# An antibody Fv at the surface of a bacterial cupin

The starting design is an antibody Fv that sits across the strands and loops of a bacterial Cupin 2 conserved barrel domain protein. Its heavy chain lies mostly against loops and a short helix, while its light chain covers neighbouring strands and a lysine-bearing loop.

Target: MGKVSGVDMKSDPYAKYVIKTDIKFKPLEKITADRIIHDCPHDWFNQTLCKLNNSVVRLGIFKGEFHFHKHDNEDEFFFVLDGTFFVDYENKTIELKRHQGIVVPKGVVHRTRATKKAVVLMVELDSVTATGD

Starting design: VH: QVQLKESGPGLVAPSQSLSITCTVSGFSLTYATIHWVRQPPGKGLEWLGVIYFMDVKGYNSALMSRLSINRDNSKSQVFLKLNSLQTDDTAIYYCARQVAGPGSQFDYWGQGTLVTVSA VL: DIQMTQSPASLSASVGETVTITCRASENVSDVLAWYQHKQGKSPQLLVYNADELAEGVPSRFSGSGSGTQFSLKINSLQPEDFGSYYCQHRYTLPWTFGGGTKLEIK

The predicted pose of the binder on its target:
């Protein structure tokens, strides 16, 4: 028996990303990232930490490459806590090291990547679809 | 079972246009990233361009005025077009898949197709 | 565009020797550098990515090192199958340029 009959094994282009949108820390709860960073077994991991007004603050732990995408209605803030993170848009590459960041405006087609583990803080509206529009 | 195969015209006259088709199998082209590379006789490898997911494209800056890359996902095909051919466009042309992983490397290449530009 | 200067252009060595090939980038490419082996009549084959990570199935006698603008590929204990050409390629930003290549010939 080769493939299992009756199972639709459609390729999920986003299966390599682990994206957790549950809000991990309540208001007035201390936000602590060290255990999340230490325990992460995934190459591309993104976790919502908390909600702030209509925005979410997220922790990214990245090694590899996200696909080119855009967000029609949401800016994305990236701030590097550790490692080196790259943002590509058009024919440009922006290299971000520890304590550097960038805002990618809505409508800008871009992709993000890291060759070694990078830890990145992100802020974006809670309406965002993480894999893009 | 991942495979890529280039199909091209073999011999083309100068000033004409070159069209090469990369036919893929064993994976869905829809979310894939495909690069083109060539090697002129007796010379090194030259990166030509890329087509990403969402049809984001990048081209070798020396060639970008003459070069276009397109795809048809339903036919599992990627197309390279190079206009205004010169004899130094003679080369073996390859397509290659970029894996979406930690290294973003070219994990599979076609066998290459020789194109000769000669009067 | 970032230019990759590879040296030596050709190299002769005996089976069992250790050889080193170098690659210099005209601008910083961080560690976003790959090495390929290319034998005549075949497709290029990835050896090393991210400067120092071995591709799947590549023998441990191959190793890469470097960052920024200076990179090396080392082949310990050369084998007959190592004959061919070697190319570095940065993947830092488009265009992804290759080095000029090193032709490795067995004495």
């Amino acid at each position: 028996m080769g493939k299992v009959s009756g199972v639709d094994m459609k390729s999920d282009p986003y299966a390599k990303y682990v994206i957790k949108t549950d809000i991990k820390f309540k208001p007035l709860e201390k936000i602590t990232a060290d255990r999340i960073i230490h325990d992460c077994p995934h190459d591309w991991f993104n976790q919502t930490l908390c909600k702030l007004n209509n925005s979410v603050v997220r922790l990214g732990i990245f090694k590899g490459e996200f696909h080119f995408h855009k967000h029609d209605n949401e800016d994305e803030f990236f701030f590097v806590l550790d490692g080196t993170f790259f943002v590509d848009y058009e024919n440009k590459t922006i290299e971000l090291k520890r304590h550097q960041g960038i805002v990618v405006p809505k409508g800008v087609v871009h992709r993000t990547r890291a060759t070694k583990k990078a830890v990145v803080l992100m802020v974006e509206l809670d309406s965002v679809t993480a894999t893009g529009d | 079972q991942v495979q890529l195969k280039e199909s091209g015209p073999g011999l083309v006259a100068p000033s004409q246009s070159l069209s090469i088709t990369c036919t893929v199998s064993g994976f869905s082209l829809t979310y894939a990233t495909i690069h083109w590379v060539r090697q002129p006789p007796g010379k090194g490898l030259e990166w030509l361009g890329v087509i990403y997911f969402m049809d984001v494209k990048g081209y070798n800056s020396a060639l970008m005025s003459r070069l276009s890359i397109n795809r048809d996902n339903s036919k599992s095909q990627v197309f390279l077009k190079l206009n205004s051919l010169q004899t130094d466009d003679t080369a073996i042309y390859y397509c290659a898949r970029q894996v979406a992983g930690p290294g973003s490397q070219f994990d599979y290449w076609g066998q290459g197709t020789l194109v000769t530009v000669s009067a | 565009d970032i230019q990759m200067t590879q040296s030596p252009a050709s190299l002769s060595a005996s089976v069992g020797e250790t050889v080193t090939i170098t690659c210099r980038a005209s601008e910083n490419v961080s560690d976003v550098l790959a090495w390929y082996q290319h034998k005549q009549g075949k497709s290029p084959q990835l050896l090393v990515y991210n400067a120092d990570e071995l591709a799947e199935g590549v023998p441990s006698r191959f190793s890469g090192s470097g960052s920024g603008t200076q990179f090396s590929l080392k082949i310990n204990s050369l084998q007959p199958e190592d004959f061919g050409s070697y190319y570095c390629q940065h993947r830092y930003t488009l265009p992804w340029t290759f080095g000029g290549g090193t032709k490795l010939e067995i004495k």

All structures and effects described here are predictions of a structural model, plausible but untested by experiment. Residues are numbered sequentially along each chain, without an antibody numbering scheme. Each trial makes one replacement in the incumbent, the best design so far.

## The loops around target Lys116 and Lys63

Trial 1, light-chain Asp52Ser, is predicted to weaken binding greatly. The aspartate, in CDR-L2, forms a salt bridge with target Lys116, and with serine the Fv has no reliable placement. Serine is polar but uncharged, so the lost charge pairing is the likely cause.

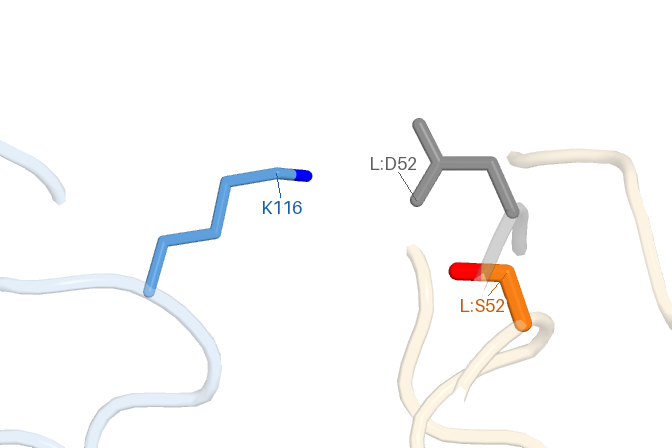
Light-chain Asp52Ser beside target Lys116, with the old side chain in gray, the new one in orange and target residues in blue. These views use one predicted model apiece and draw its polar contacts as dashes; the description keeps to bonds found in a majority of the models.

In trial 2, light-chain Asn50Arg ranks far lower. This CDR-L2 asparagine rests against target Thr115, hydrogen-bonds to that residue's backbone and uses its own backbone to bond with target Lys116. The variant's pose is uncertain, but a long, positive side chain probably fits poorly in a close polar contact bordered by lysines.

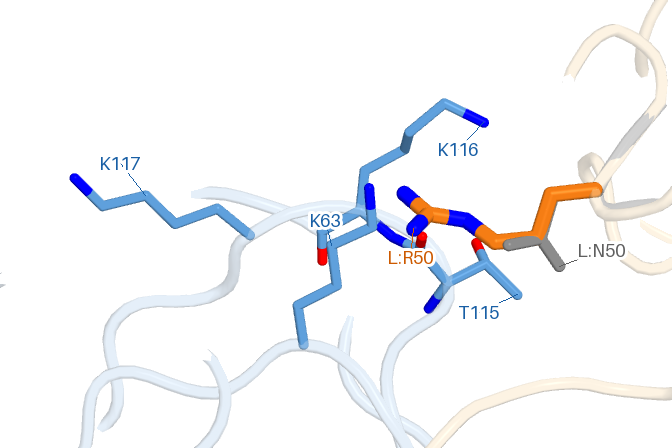
Light-chain Asn50Arg, laid onto the earlier design's pose, with target Lys63, Thr115, Lys116 and Lys117.

With heavy-chain Pro102Lys in trial 3, computed binding goes down sharply. The CDR-H3 proline lies against target Lys63, whereas the lysine variant cannot be placed with confidence. The replacement frees a constrained backbone and brings like charges together, and either could be responsible.

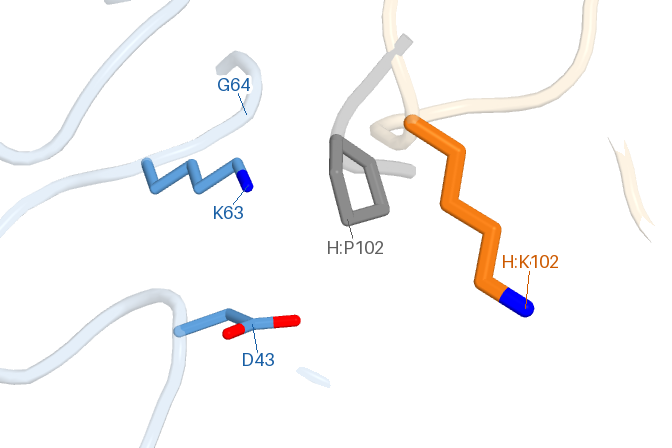
Heavy-chain Pro102Lys with target Asp43, Lys63 and Gly64.

## CDR-L3 and CDR-H3

Light-chain Leu94Ser, trial 4, comes out far behind in the prediction. The CDR-L3 leucine only grazes target Asn91, yet without it the model finds no dependable pose. So slight a contact does not explain the loss.

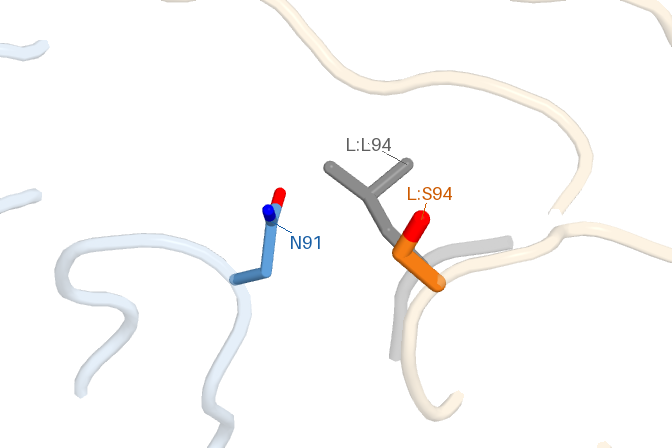
Light-chain Leu94Ser with target Asn91.

Trial 5 makes heavy-chain Ala100Tyr, which ranks far lower. The alanine, in CDR-H3, sits against target Lys16, and tyrosine leaves the complex poorly defined. A phenol ring may be too bulky for a space that suits a methyl group.

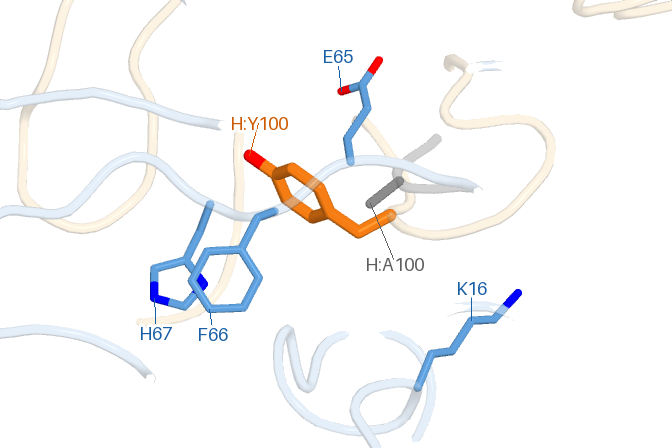
Heavy-chain Ala100Tyr with target Lys16, Glu65, Phe66 and His67.

In trial 6, light-chain Arg91Thr is predicted to strengthen binding, and the variant becomes the incumbent. Both residues hydrogen-bond to target Arg113 through the CDR-L3 backbone, so the contacts alone do not account for the gain. Threonine plausibly keeps that bond while removing a bulky positive group from the vicinity of a target arginine.

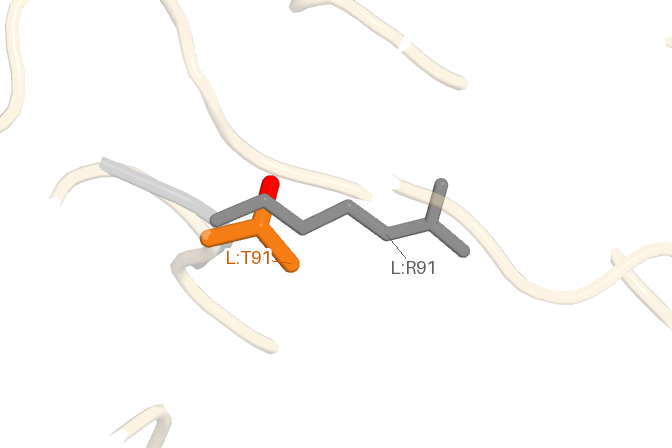
Close-up of light-chain Arg91Thr.

Trial 7 adds light-chain Leu94Tyr to this incumbent, and computed binding falls steeply. Leucine again just brushes target Asn91, and the tyrosine variant has no trustworthy pose. Since both a small polar residue and a large aromatic one fare badly, leucine may help to shape the loop.

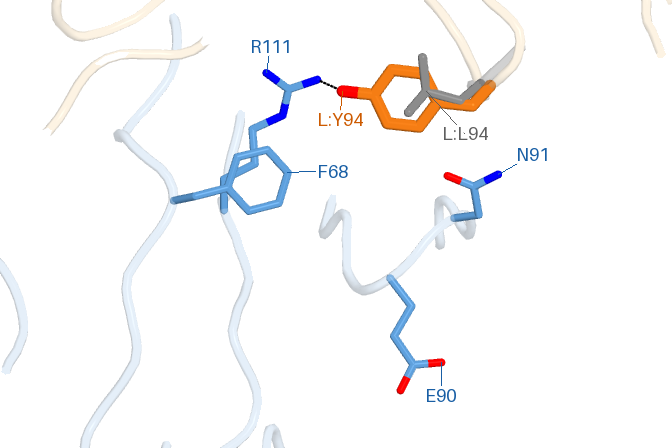
Light-chain Leu94Tyr with target Phe68, Glu90, Asn91 and Arg111.

## CDR-L2 opposite target Lys116

Light-chain Asp52Trp ranks far below the incumbent in trial 8. A large, neutral indole replaces the carboxylate that pairs with target Lys116, and the Fv's position becomes uncertain. Bulk may add to the cost, but the missing charge is what this variant shares with the serine one.

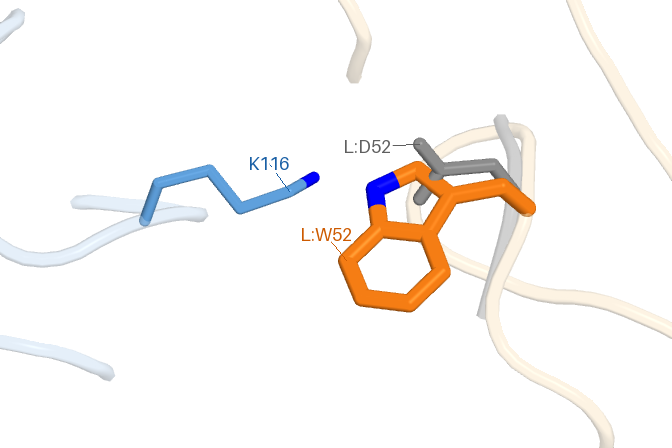
Light-chain Asp52Trp, laid onto the earlier design's pose, with target Lys116.

Trial 9, light-chain Asp52Val, also comes out far behind in the prediction. Valine is close to aspartate in size but cannot form the salt bridge, and again no reliable pose emerges. Polar, aromatic and aliphatic replacements all lose heavily, which points to a need for negative charge here, even though light-chain Asp31 and Glu53 also pair with target Lys116.

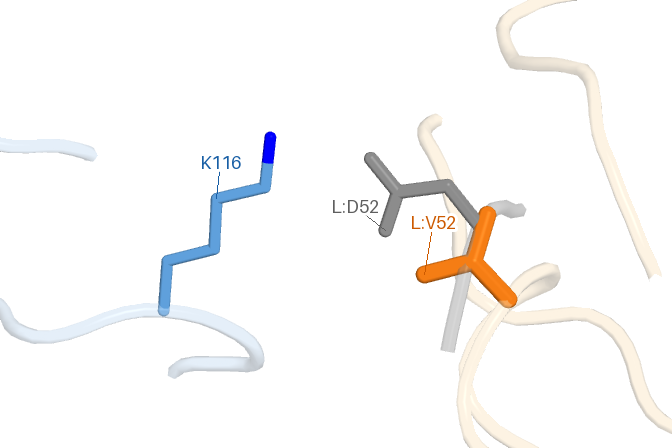
Light-chain Asp52Val with target Lys116.

## The base of CDR-H3

In trial 10, heavy-chain Phe106Arg is predicted to strengthen binding greatly, and it joins light-chain Arg91Thr in the incumbent. Neither phenylalanine nor arginine keeps a steady contact with the target, but the pose shifts. Heavy-chain Tyr31 gains contact with target Tyr14, and heavy-chain Met54 with target Lys70 and His69, the latter a contact also seen in the starting design.

The benefit appears to be indirect. The base of CDR-H3 usually lies where the variable domains meet, so exchanging a ring for a flexible, charged side chain could reposition the loop or the domains.

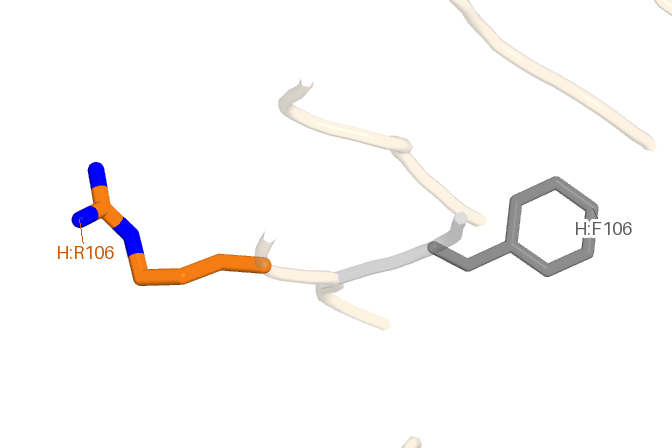
Heavy-chain Phe106Arg, with the old binder laid onto the new pose.

## The light chain along target Phe86 to Glu95

Trial 11 repeats light-chain Leu94Tyr on the new incumbent, and it again ranks far lower. Leucine now lies firmly against target Asn91, and so does tyrosine. Elsewhere, however, the backbone hydrogen bond between heavy-chain Gly103 and target Lys63 disappears, suggesting that the ring disturbs the seating of CDR-H3.

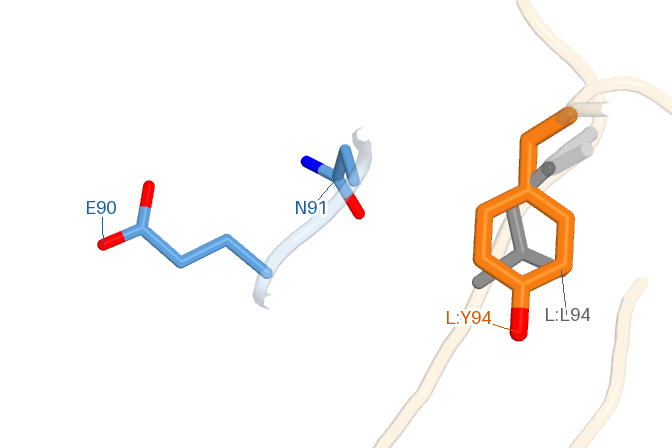
Light-chain Leu94Tyr with target Glu90 and Asn91.

With light-chain Ser30Tyr in trial 12, computed binding goes down. The CDR-L1 serine touches target Phe86 and hydrogen-bonds to target Glu95, while tyrosine touches both without the bond. Light-chain Asn28 also loses its hydrogen bond to target Glu95, and light-chain Asn50 loses those to target Thr115 and Lys116. The larger side chain probably holds these polar partners apart.

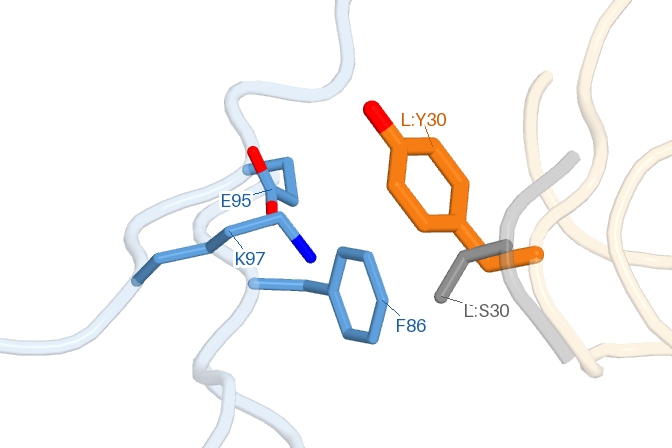
Light-chain Ser30Tyr with target Phe86, Glu95 and Lys97.

Light-chain Val32Gly, trial 13, is predicted to weaken binding severely. The CDR-L1 valine offers a nonpolar surface to target Phe86, whereas glycine makes no lasting contact. Hydrogen bonds vanish on the other chain too: from heavy-chain Tyr52 to target Arg111, and from the backbones of heavy-chain Gly101 and Gly103 to those of target Glu65 and Lys63. Valine thus seems to help seat the whole Fv.

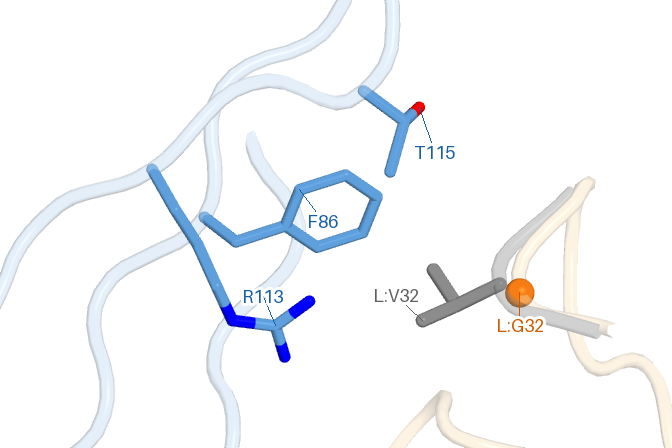
Light-chain Val32Gly with target Phe86, Arg113 and Thr115.

Trial 14, light-chain Thr93Asn, leaves computed binding about level, and the incumbent stays. The CDR-L3 threonine hydrogen-bonds to the target's own Thr93, which asparagine only skims. That bond appears to contribute little.

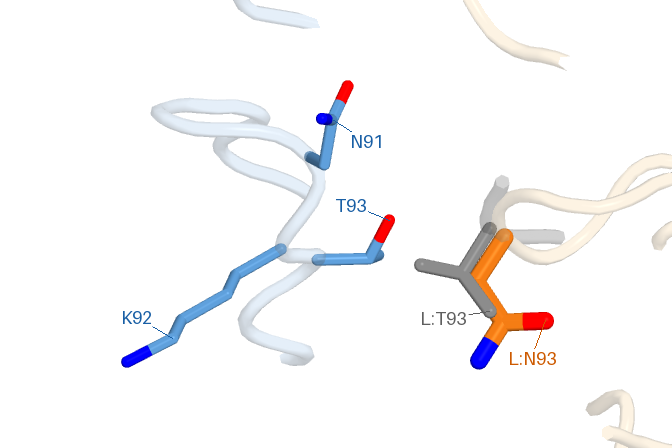
Light-chain Thr93Asn with target Asn91, Lys92 and Thr93.

In trial 15, light-chain Thr93Pro comes out far behind in the prediction. The model can no longer place the Fv reliably. Given the asparagine result, losing the bond to target Thr93 is an unlikely explanation. Proline restricts the backbone and may distort neighbouring light-chain Tyr92, whose backbone bonds to target Thr93 and Arg113.

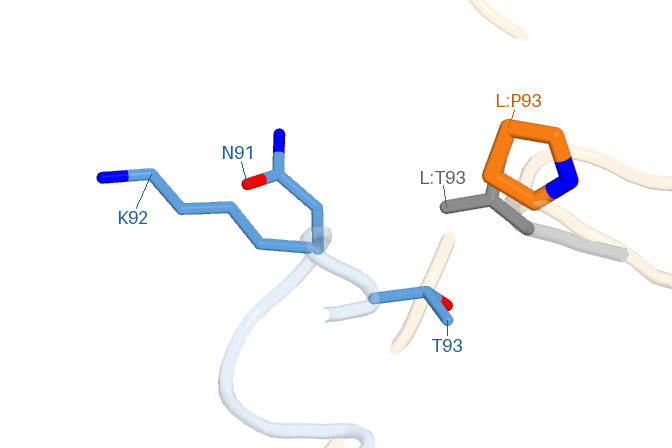
Light-chain Thr93Pro with target Asn91, Lys92 and Thr93.

## Around target Arg111

Heavy-chain Tyr52Gly ranks far lower in trial 16. This CDR-H2 tyrosine lies against target Phe68 and Arg111 and hydrogen-bonds to the arginine. Glycine offers neither ring nor hydroxyl and makes the loop more flexible, which probably explains why no well-defined pose remains.

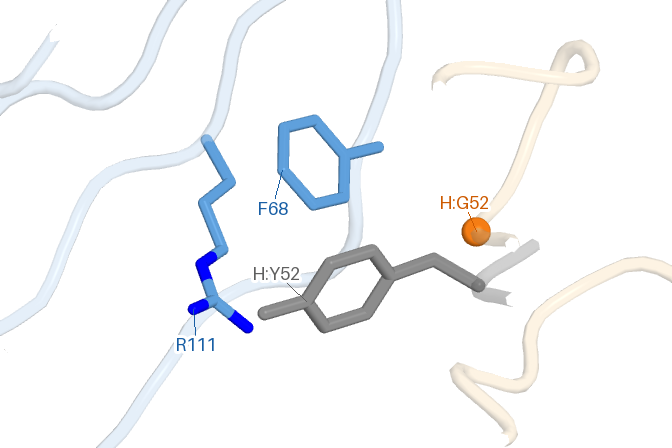
Heavy-chain Tyr52Gly with target Phe68 and Arg111.

Light-chain Trp96Tyr ranks higher in trial 17 and is kept. The CDR-L3 tryptophan has no persistent target contact, whereas tyrosine hydrogen-bonds to target Arg111. The gain plausibly comes from retaining an aromatic ring while adding a hydroxyl that can accept a hydrogen bond from the guanidinium group.

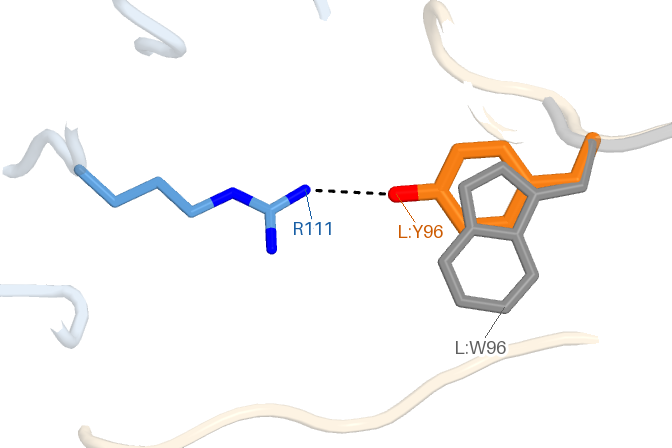
Light-chain Trp96Tyr with target Arg111.

## The interface as a whole

The best design carries heavy-chain Phe106Arg and light-chain Arg91Thr/Trp96Tyr. It ranks far above the starting design, and its interface is predicted with confidence.

Final design: VH: QVQLKESGPGLVAPSQSLSITCTVSGFSLTYATIHWVRQPPGKGLEWLGVIYFMDVKGYNSALMSRLSINRDNSKSQVFLKLNSLQTDDTAIYYCARQVAGPGSQRDYWGQGTLVTVSA VL: DIQMTQSPASLSASVGETVTITCRASENVSDVLAWYQHKQGKSPQLLVYNADELAEGVPSRFSGSGSGTQFSLKINSLQPEDFGSYYCQHTYTLPYTFGGGTKLEIK

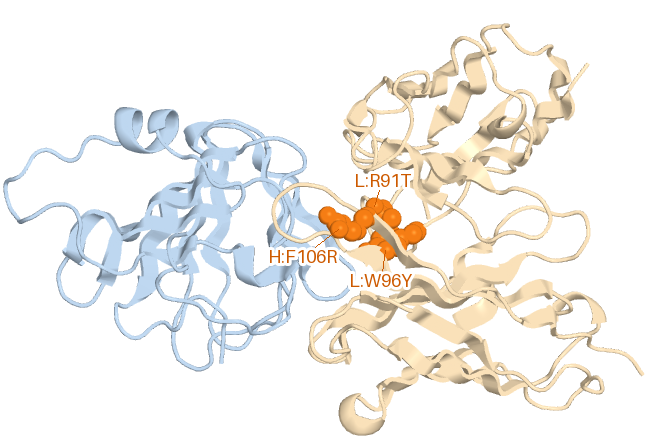
The final complex, with the target in pale blue, the binder in pale orange and the side chains that differ from the start as orange spheres.

On the light chain, the predictions favor an acidic residue at position 52 facing target Lys116, with a compact, polar Asn50 beside target Thr115. Target Phe86 is best met by the small light-chain Ser30 and nonpolar Val32, alongside Tyr92, which no trial alters. Target Arg111 favors tyrosines from both sides, at heavy-chain 52 and light-chain 96.

In heavy-chain CDR-H3, the predictions favor keeping the small Ala100 and rigid Pro102, though both are tested only in the starting design. In the final model, that proline rests against target Tyr14, Lys16, Tyr17 and Trp44, while the surrounding backbone bonds to target Lys63 and Glu65. Side chains with little direct contact matter as well: arginine is preferred at heavy-chain 106, threonine at light-chain 91 and leucine at light-chain 94.

The predictions disfavor new positive charge beside the target's lysines, a neutral residue at light-chain 52, and tyrosine at heavy-chain 100 or light-chain 30 and 94. They also weigh against trimming light-chain Val32 or heavy-chain Tyr52 to glycine, and against proline at light-chain 93, where threonine and asparagine serve about equally.